# Swaps in a minibinder against a Rhodococcus SnoaL-like polyketide cyclase

Target, a SnoaL-like polyketide cyclase from Rhodococcus: MDPTTGHASTLATVWDSVWNHGRLDTLDEHLSPQYIRHGRSGDQDATAMKDSVAAVRTAFPDLHLTMHDLIEDADRVALRWQGSGTHDRMFRGVPPTGRTVTVSGTTFVRFDRSAIAEEWVIWDDSDITRSLGVIALGQHPAL

Starting binder: MLKFDTKKYELIDKKQVGNVIVYLYKHKRDKEEYPHAKRPDDDEKPVIIIVEDDKIVAIIFVDEDGEYKIIRA

Predicted structure:
């Protein structure tokens, strides 16, 4: 049996369904029960991942994720991505600005058989606030 | 160009000095945005919109850490 066949295609289809079309139930069908997403700000389980997708899509209703350079080796898939959208609602405490944001990053995924089991997402999550032009106004230096 | 969508915000106060208008907004409660639970601290934080000559020149707000931030046109 070869459990690695079509992992890149599966990941691309699932990520498109979830990020670009908001079909969060697709995650229930494809994530391992032990799914963990490692990000700069810590680890997320499947519920936290869904909440994150929902929050981003709410704040950027025209969000579009483009996936590039999907490379598959055995149970691993790597990809380079770019996300863009218009900041139309509050996001991470920042009121809507109407500005367009584009961010890039990389993601590594480990499959367990047919399920997405583990994800490492690497991007500078400050890129959104930086692109929006957020700066301090009288902030205490000891932060 | 800054655009502040007011759909999720309630106007609390407005003050005009010459060609400058300062608006004070408060975020409306919106359970539909996060179907699991309300986020009470988002509901209470002020947003200040500064308008000069009918264009937004600054947005002042309080971030998730309670620190004042500004976005300028």
């Amino acid at each position: 049996m070869d459990p690695t066949t079509g992992h890149a295609s599966t990941l691309a289809t699932v990520w498109d369904s979830v990020w670009n079309h908001g079909r969060l139930d697709t995650l229930d069908e494809h994530l391992s029960p032990q799914y963990i997403r490692h990000g700069r700000s810590g680890d997320q389980d499947a519920t936290a991942m869904k909440d994150s997708v929902a929050a981003v899509r709410t704040a950027f209703p025209d969000l579009h994720l483009t996936m590039h350079d999907l490379i598959e080796d055995a149970d691993r898939v790597a990809l380079r991505w770019q996300g863009s959208g218009t900041h139309d609602r509050m996001f991470r405490g920042v009121p809507p600005t109407g500005r367009t944001v584009t961010v890039s990053g990389t993601t590594f995924v480990r499959f367990d058989r047919s399920a997405i089991a583990e994800e490492w997402v690497i991007w500078d999550d400050s890129d959104i606030t930086r692109s929006l032009g957020v700066i301090a106004l009288g902030q205490h230096p000891a932060l | 160009m800054l655009k502040f969508d007011t759909k999720k915000y309630e106007l609390i106060d407005k003050k005009q000095v010459g060609n400058v208008i300062v608006y004070l907004y408060k975020h409306k409660r919106d359970k539909e945005e996060y179907p699991h639970a309300k986020r009470p601290d988002d509901d209470e934080k002020p947003v200040i919109i500064i308008v000069e000559d009918d264009k937004i020149v600054a947005i002042i707000f309080v971030d998730e850490d309670g620190e004042y931030k500004i976005i300028r046109a």

Every structure and binding outcome described here was predicted by computation, not measured.

## Lys3Tyr, Lys7Glu, Ala37Val and Ile70Met

In the starting binder, Lys3 made backbone hydrogen bonds with target Thr97 and Gly98, Lys7 sat near target Arg89, and Ala37 had no steady partner. Ile70 paired backbones with target Ile135 and packed against it and Leu137.

The predicted change in binding was a large decrease. The candidate could not be placed reliably on the target, so no single swap could be blamed. The starting design remained the current lead.

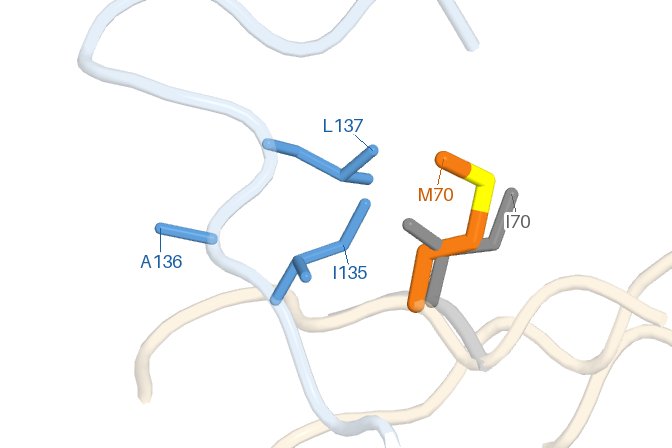
Ile70Met beside target Ile135, Ala136 and Leu137, with the old side chain gray, the new one orange and target residues blue. Only one of the repeated predictions is pictured each time, with dashes for its possible hydrogen bonds; only those that persist from model to model count as bonds in the text.

## Lys3Ala and Val47Ile

Binder Lys3 held target Thr97 and Gly98 through its backbone, while Val47, on the third strand, rested against target Pro95.

With these swaps, predicted binding came out far weaker than for the current lead. Both new residues kept those contacts, but binder Phe4, Asp5 and His27 lost target Pro95, Pro96 and Met90, respectively. The larger isoleucine may have nudged that target loop away, though the pair was not separated.

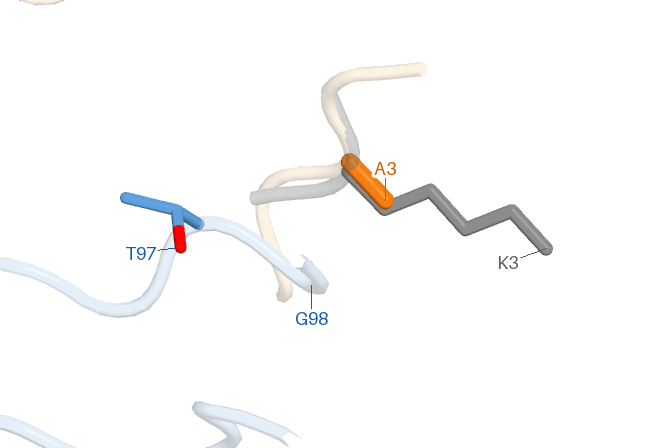
Lys3Ala with target Thr97 and Gly98.

## Leu2Phe, Tyr9Ala, Glu64Asp and Tyr68Arg

Consider these swaps together. Binder Leu2 lay against target Arg99, Tyr9 against Pro96 and Glu64 against Arg92, while Tyr68 packed and paired backbones with target Leu137.

Relative to the current lead, predicted affinity was sharply lowered, and no dependable arrangement emerged. Removing the Tyr9 ring from the target proline was one plausible cost, since aromatic faces stack well on proline.

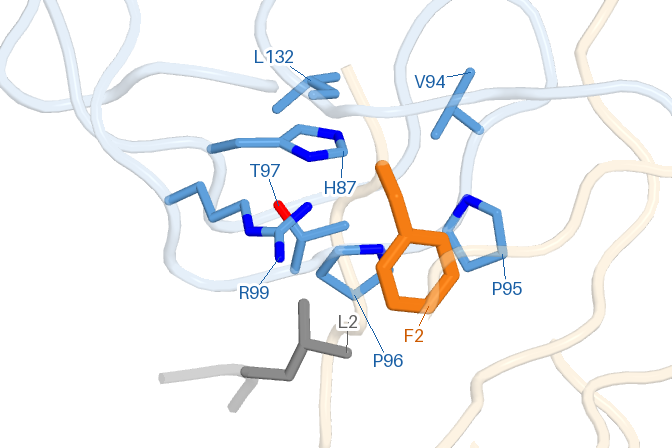
Leu2Phe overlaid on the earlier pose, near target Pro95, Pro96, Thr97 and Arg99.

## Phe4Leu and Glu64Gln

Binder Phe4 covered target Pro95 and Pro96, and Glu64 leaned on target Arg92.

Under this variant, the modelled interaction was strongly disfavoured. Leu4 and Gln64 kept the same partners, but binder Asp5 lost target Pro96 and Lys8 lost Arg89. Leucine may have supported the loop less well than a flat ring, or removing an acid near an arginine may have hurt.

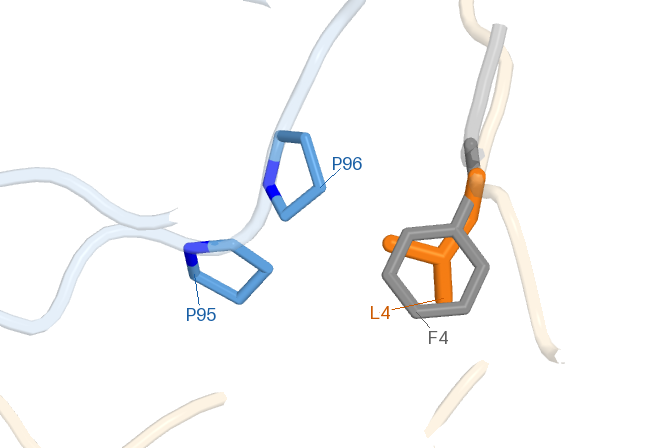
Phe4Leu against target Pro95 and Pro96.

## Lys8Glu and Arg72Glu

Both binder residues were positive and faced target arginines. Lys8 lay against Arg89, and Arg72 hydrogen-bonded through its backbone to Arg99.

Basically, the pair pushed predicted binding upward, and this candidate became the current lead. Glu8 still touched Arg89, now without the like-charge clash, and Glu72 kept the backbone bond. No new salt bridge appeared, so relief of repulsion was the likeliest explanation, from either swap or both.

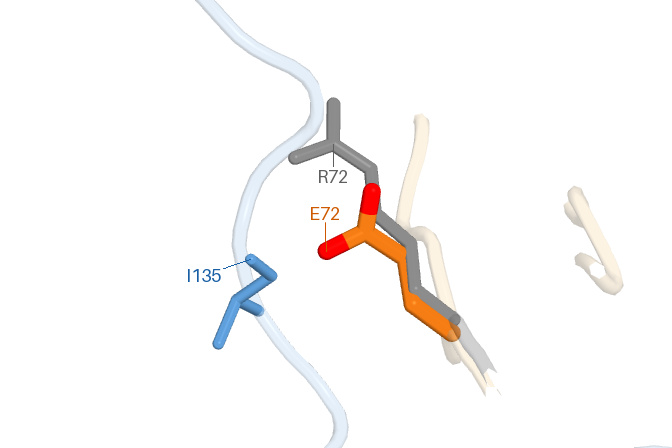
Arg72Glu near target Ile135.

## Met1Gln, Lys3Tyr, Ile59Ser and Lys69Ser

Binder Met1 grazed target Thr97 and Gly98, the partners of the Lys3 backbone. Ile59 packed against target Pro95 and Thr97, and Lys69 against Val134.

In this model, the swaps left the binder much worse at binding. Tyr3 packed against Thr97 and Gly98 but lost the Gly98 hydrogen bond, and binder Leu2 left target Arg99. Gln1 and both serines only brushed the target. Serine was probably too short and polar to replace the lost packing.

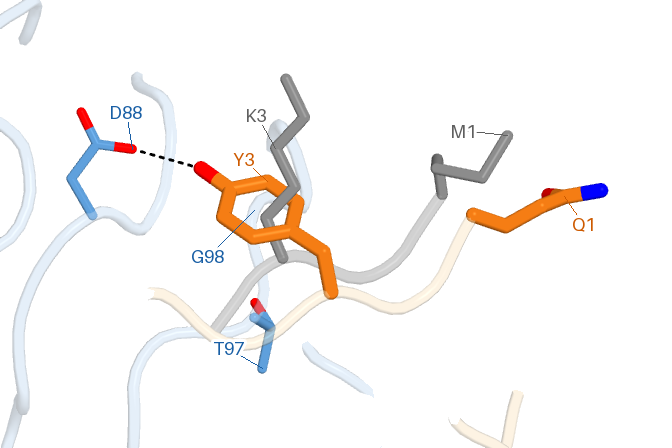
Lys3Tyr and Met1Gln with target Asp88, Thr97 and Gly98.

## Val47Ile, Phe61Tyr, Glu64Leu and Tyr68Phe

Binder Val47 touched target Pro95, and Phe61 nestled among Val94, Pro95 and Val134. Glu64 met target Arg92 and Gly93, and Tyr68 held Leu137.

The computed effect on binding was a decrease. Tyr61 picked up Gly93 but lost Val134, perhaps because its hydroxyl suited that greasy patch poorly. The other new residues kept their partners. Binder Phe4, Asp5 and His27 lost the same contacts as in the earlier Val47Ile candidate, which cast suspicion on that shared swap.

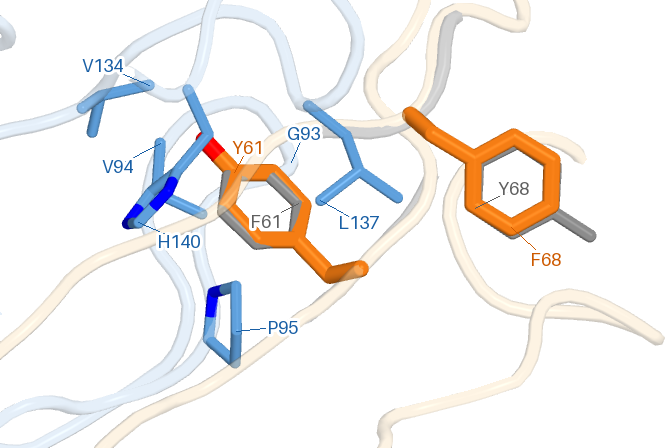
Phe61Tyr and Tyr68Phe with target Gly93, Val94, Pro95, Val134 and Leu137.

## Phe4Tyr, Lys7Glu, Tyr68Phe and Lys69Arg

Binder Phe4 sat on target Pro95 and Pro96, while Lys7 had no stable contact in the current lead. Tyr68 held target Leu137, and Lys69 lay on Val134.

With these swaps, binding was predicted to be far weaker, and the binder found no convincing position. Apart from the charge reversal, the changes were chemically modest, and no contacts were available to explain the result.

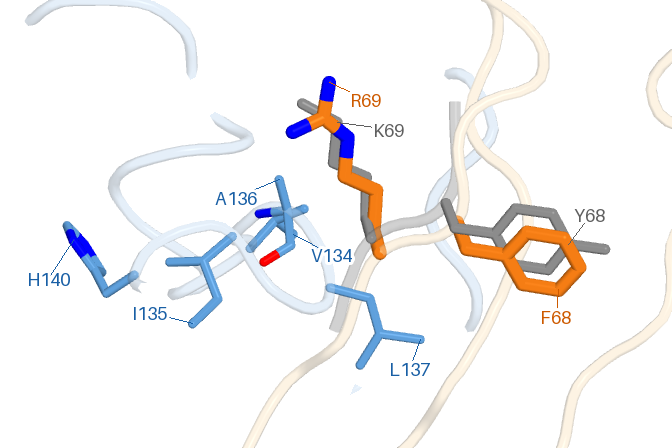
Lys69Arg and Tyr68Phe along target Val134 to Leu137.

## Phe61Leu, Ile70Pro and Ile71Ser

Here binder Phe61 and Ile71 shared target Val134, with Phe61 also reaching Val94 and Pro95. Ile70 paired backbones with target Ile135 and packed against it and Leu137.

Expected affinity fell far below that of the current lead, with no trustworthy complex. Proline lacks an amide hydrogen and could have disrupted the strand pairing, while the other swaps removed hydrophobic bulk around Val134.

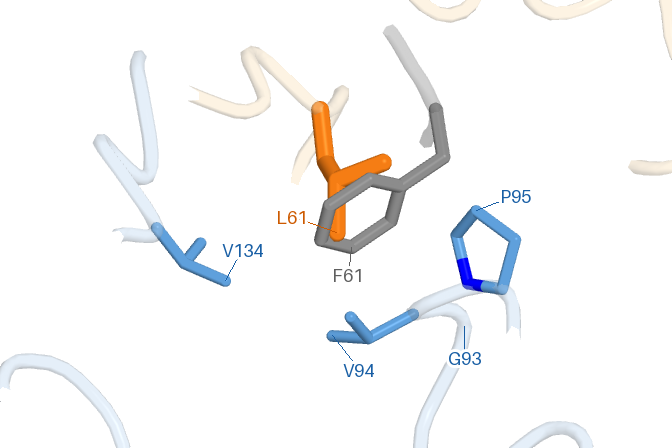
Phe61Leu among target Gly93, Val94, Pro95 and Val134.

## Phe61Trp, Tyr68Pro and Lys69Phe

Binder Phe61 filled the patch formed by target Val94, Pro95 and Val134. Tyr68 bonded to the backbone of target Leu137, and Lys69 touched Val134.

Under this variant, the predicted interaction was disfavoured. Yet Trp61 kept its packing and hydrogen-bonded to the target Gly93 backbone, Pro68 retained Leu137, and Phe69 added target Ala136. Binder Glu64 did lose target Arg92, but the contacts did not really explain the decline.

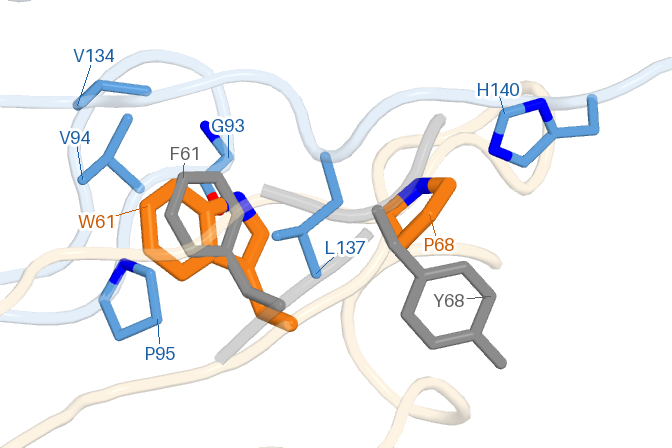
Phe61Trp and Tyr68Pro with target Gly93, Val94, Pro95, Val134 and Leu137.

## Asp5Ile, Lys7Val, Glu8Thr and Glu72Asp

Binder Asp5 touched target Pro96, Lys7 had no regular partner, and Glu8 lay against target Arg89. The Glu72 backbone bonded to target Arg99.

This set pushed computed binding steeply downward and left the binder's placement uncertain. Putting several beta-branched residues into one loop may have changed its shape, and it also removed acids near Arg89.

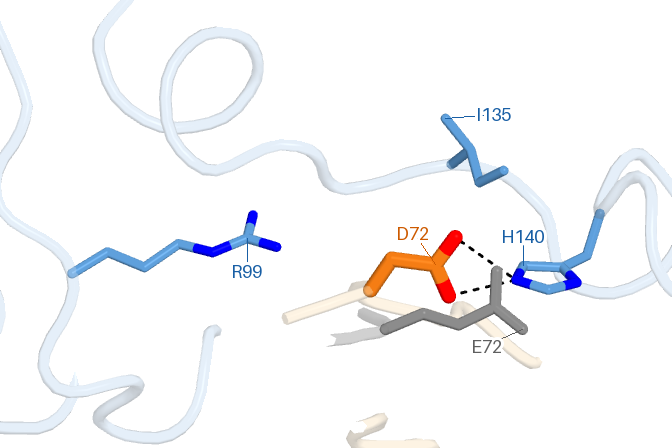
Glu72Asp with target Arg99, Ile135 and His140.

## Met1Pro, Asp5Arg, Ile70Tyr and Ile71Met

Binder Met1 skimmed target Thr97 and Gly98, and Asp5 touched Pro96. Ile70 lay on target Ile135 and Leu137, and Ile71 on Val134.

In the model, the binder appeared much worse at binding. New contacts did form: Arg5 made a salt bridge with target Asp88, binder Glu64 made one with Arg92, and Tyr70 and Met71 spread over more of the target. However, binder Leu2 lost Arg99, Lys3 lost its Gly98 bond and Phe4 lost Pro96. Loosening the binder's N-terminal segment may have outweighed the gains.

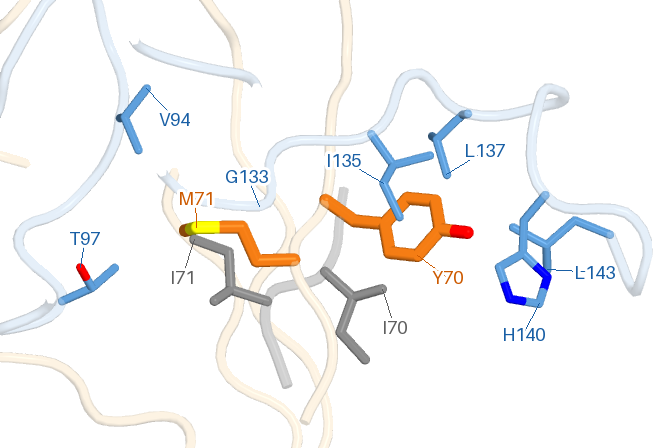
Ile70Tyr and Ile71Met with target Val94, Thr97, Ile135 and Leu137.

## Leu2Tyr, Val47Tyr, Phe61Arg and Ile70Val

All these binder residues provided packing: Leu2 on target Thr97 and Arg99, Val47 on Pro95, Phe61 on Val94, Pro95 and Val134, and Ile70 on Ile135 and Leu137.

The prediction was a large decrease in binding, without a credible docked structure. Arginine would have put a charge into a hydrophobic patch, and Tyr47 could have crowded Pro95, though neither was tested alone.

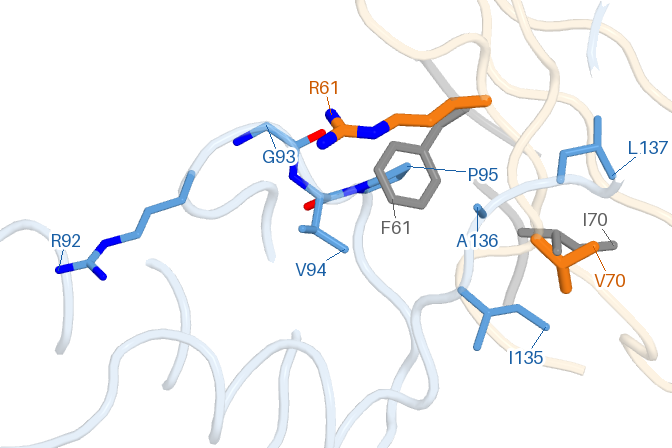
Phe61Arg and Ile70Val overlaid on the earlier pose, with target Val94, Pro95, Ile135 and Leu137.

## Met1Glu, Asp5Asn, Asp42Leu and Tyr68Lys

Binder Met1 lightly touched target Thr97 and Gly98, Asp5 rested on Pro96, and Asp42 had no lasting contact. Tyr68 packed and paired backbones with target Leu137.

With these swaps, predicted binding came out stronger, and the candidate became the current lead. Asn5 hydrogen-bonded to both the side chain and backbone of target Asp88, which an aspartate would tend to repel. Leu42 added packing against target Met90 and Gly93. Either could have driven the gain. Glu1 stayed peripheral, and Lys68 held Leu137 without needing a ring.

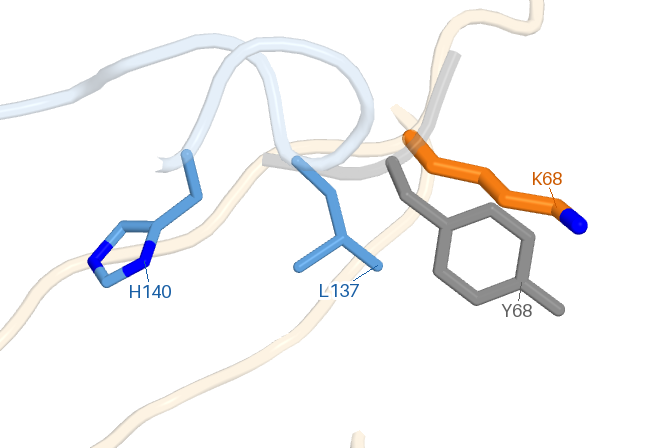
Tyr68Lys beside target Leu137 and His140.

## Lys7Arg, Ile60Arg and Ala73Pro

Consider this set at the margins. Binder Lys7 sat near the like-charged target Arg89, Ile60 brushed Leu137, and Ala73 brushed Arg99.

Predicted affinity was lowered relative to the current lead. Arg7 found no steady partner, Pro73 stayed marginal, and Arg60 packed against Leu137. Binder Glu67 also gained target Leu137, while Asn5, Ile59 and Glu64 lost packing on Asp88, Pro95 and Arg92, respectively. The binder may have shifted at the expense of that target loop.

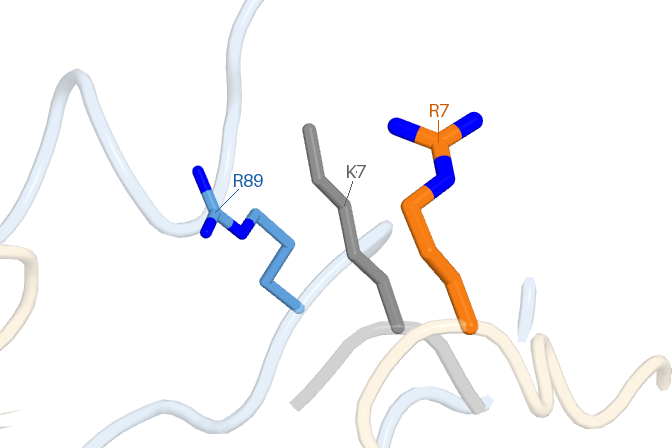
Lys7Arg near target Arg89.

## Lys7Glu and Ala73Asp

Binder Lys7 still faced the positive target Arg89, and the terminal Ala73 only grazed target Arg99.

Under this variant, the modelled interaction was essentially unaffected, and the current lead stayed. Glu7 formed a salt bridge with Arg89, while Asp73 remained marginal. An exposed ion pair competes with water, which may be why it brought no evident gain.

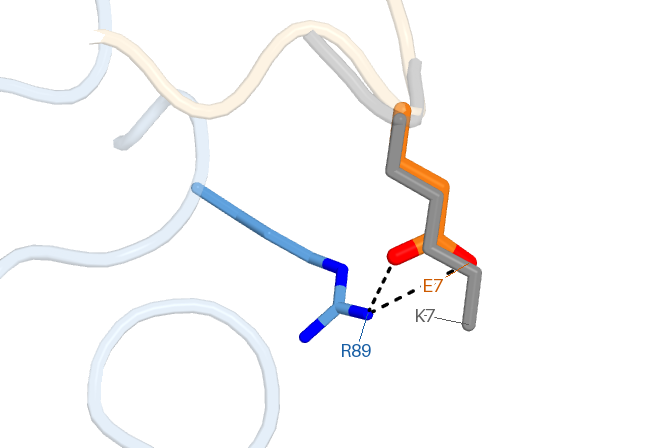
Lys7Glu with target Arg89.

## Asp43Glu and Glu72Leu

Binder Asp43 just reached target Met90, and Glu72 bonded through its backbone to target Arg99.

Basically, these swaps moved predicted binding nowhere, and neither was kept. Glu43 made no consistent contact, and Leu72 preserved the backbone bond. Position 72 thus seemed not to need an acid. If Arg72Glu had helped earlier, it probably did so by removing a positive charge.

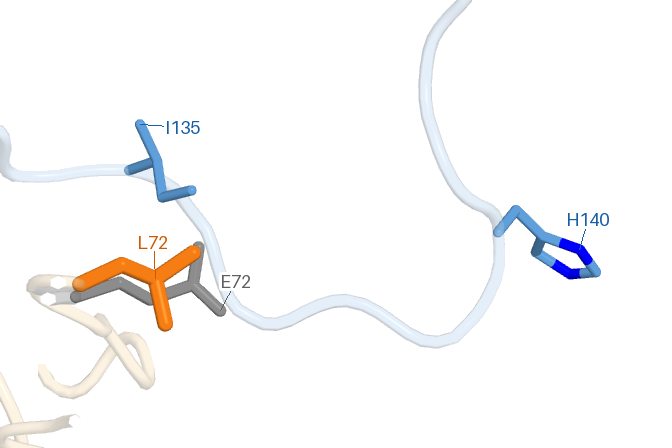
Glu72Leu near target Ile135 and His140.

## Leu2Phe, Lys38Asp, Lys69Pro and Ile70Ser

Binder Leu2 packed against target Thr97 and Arg99, and Lys38 formed a salt bridge with target Asp51. Lys69 covered target Val134 and Ala136, while Ile70 held Ile135 and Leu137.

In this model, the binder appeared far worse at binding and had no well-defined placement. Proline and serine could have undermined the pairing strand, and Asp38 would have set an acid opposite Asp51.

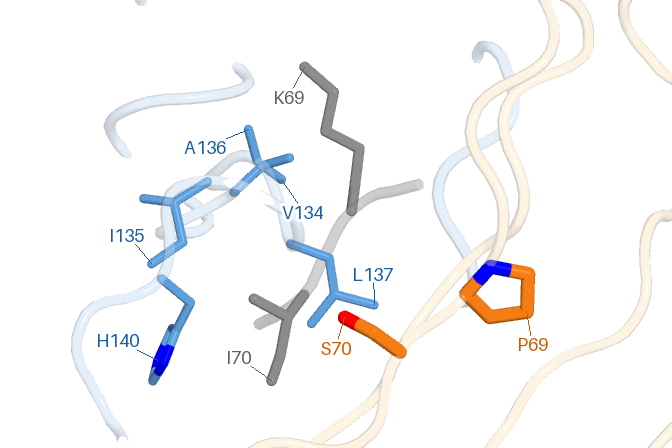
Ile70Ser and Lys69Pro overlaid on the earlier pose, along target Val134 to Leu137.

## Lys7Glu, Ala37Val and Lys69Phe

Binder Lys7 lay near target Arg89, Ala37 had no settled contact, and Lys69 stretched across target Val134 and Ala136.

The predicted change in binding was an increase, making this candidate the current lead. Glu7 bridged to Arg89, and Phe69 offered Val134 and Ala136 a more hydrophobic surface. Val37 reached target Asp51 and Ser52, while binder Tyr34 gained Asp51, Ala54 and a hydrogen bond to Thr58. Some packing on target Arg92, Gly93 and Pro95 was lost.

Since the same salt bridge had brought no evident gain earlier, the helix contacts or the new ring seemed likelier causes. Each of these swaps had also appeared in a losing candidate, showing how much the accompanying changes mattered.

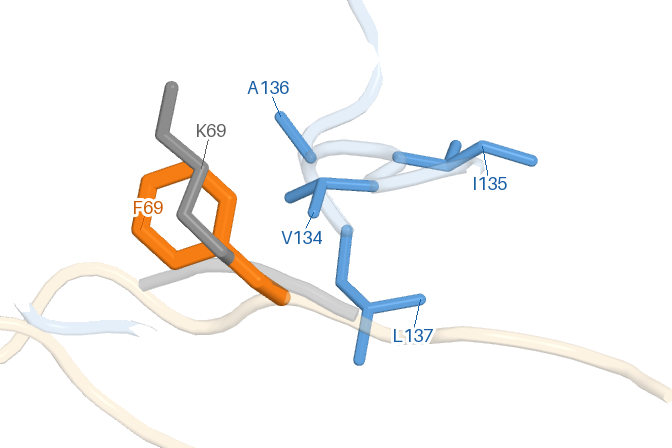
Lys69Phe along target Val134 to Leu137.

## The final design and what the target asks of a binder

The best design overall carried Met1Glu, Asp5Asn, Lys7Glu, Lys8Glu, Ala37Val, Asp42Leu, Tyr68Lys, Lys69Phe and Arg72Glu. It was predicted to bind far better than the start, with a confidently modelled interface.

Final binder: ELKFNTEEYELIDKKQVGNVIVYLYKHKRDKEEYPHVKRPDLDEKPVIIIVEDDKIVAIIFVDEDGEKFIIEA

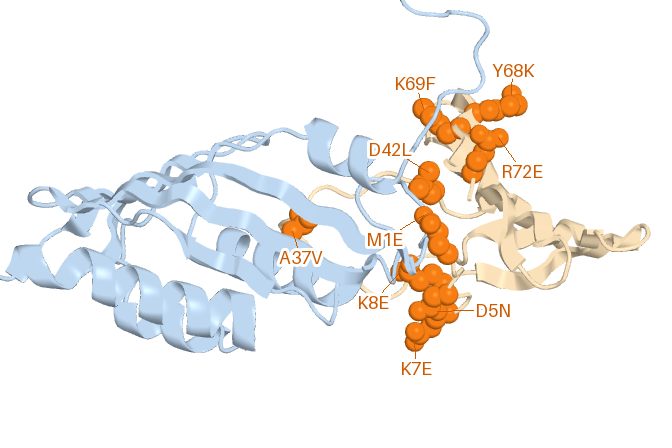
The final complex, with the target pale blue, the binder pale orange and side chains that differ from the start as orange spheres.

The predictions favoured a binder anchored by backbone hydrogen bonds, from position 3 to target Thr97 and Gly98, and from positions 68, 70 and 72 to target Leu137, Ile135 and Arg99. Positions 68 and 72 tolerated quite different side chains. Every candidate that replaced Ile70 fared far worse, although always alongside other swaps.

They also favoured close hydrophobic packing around target Val94, Pro95, Pro96 and Val134, supplied by binder Phe4, Tyr9, Val47, Phe61, Phe69 and Ile71. Binder Leu2 and Ile59 covered target Thr97, and Leu42 covered Met90. Around this core, the preferred design placed a neutral hydrogen-bond donor at position 5 for target Asp88, acids at 7 and 8 for Arg89, and Tyr34, His36 and Val37 against the target helix around Asp51.

The predictions argued against positive charges facing target Arg89 and Arg99, proline in the pairing strand, and resizing the core residues or making them polar. Because all swaps were tested in groups, these preferences remain inferences about individual positions.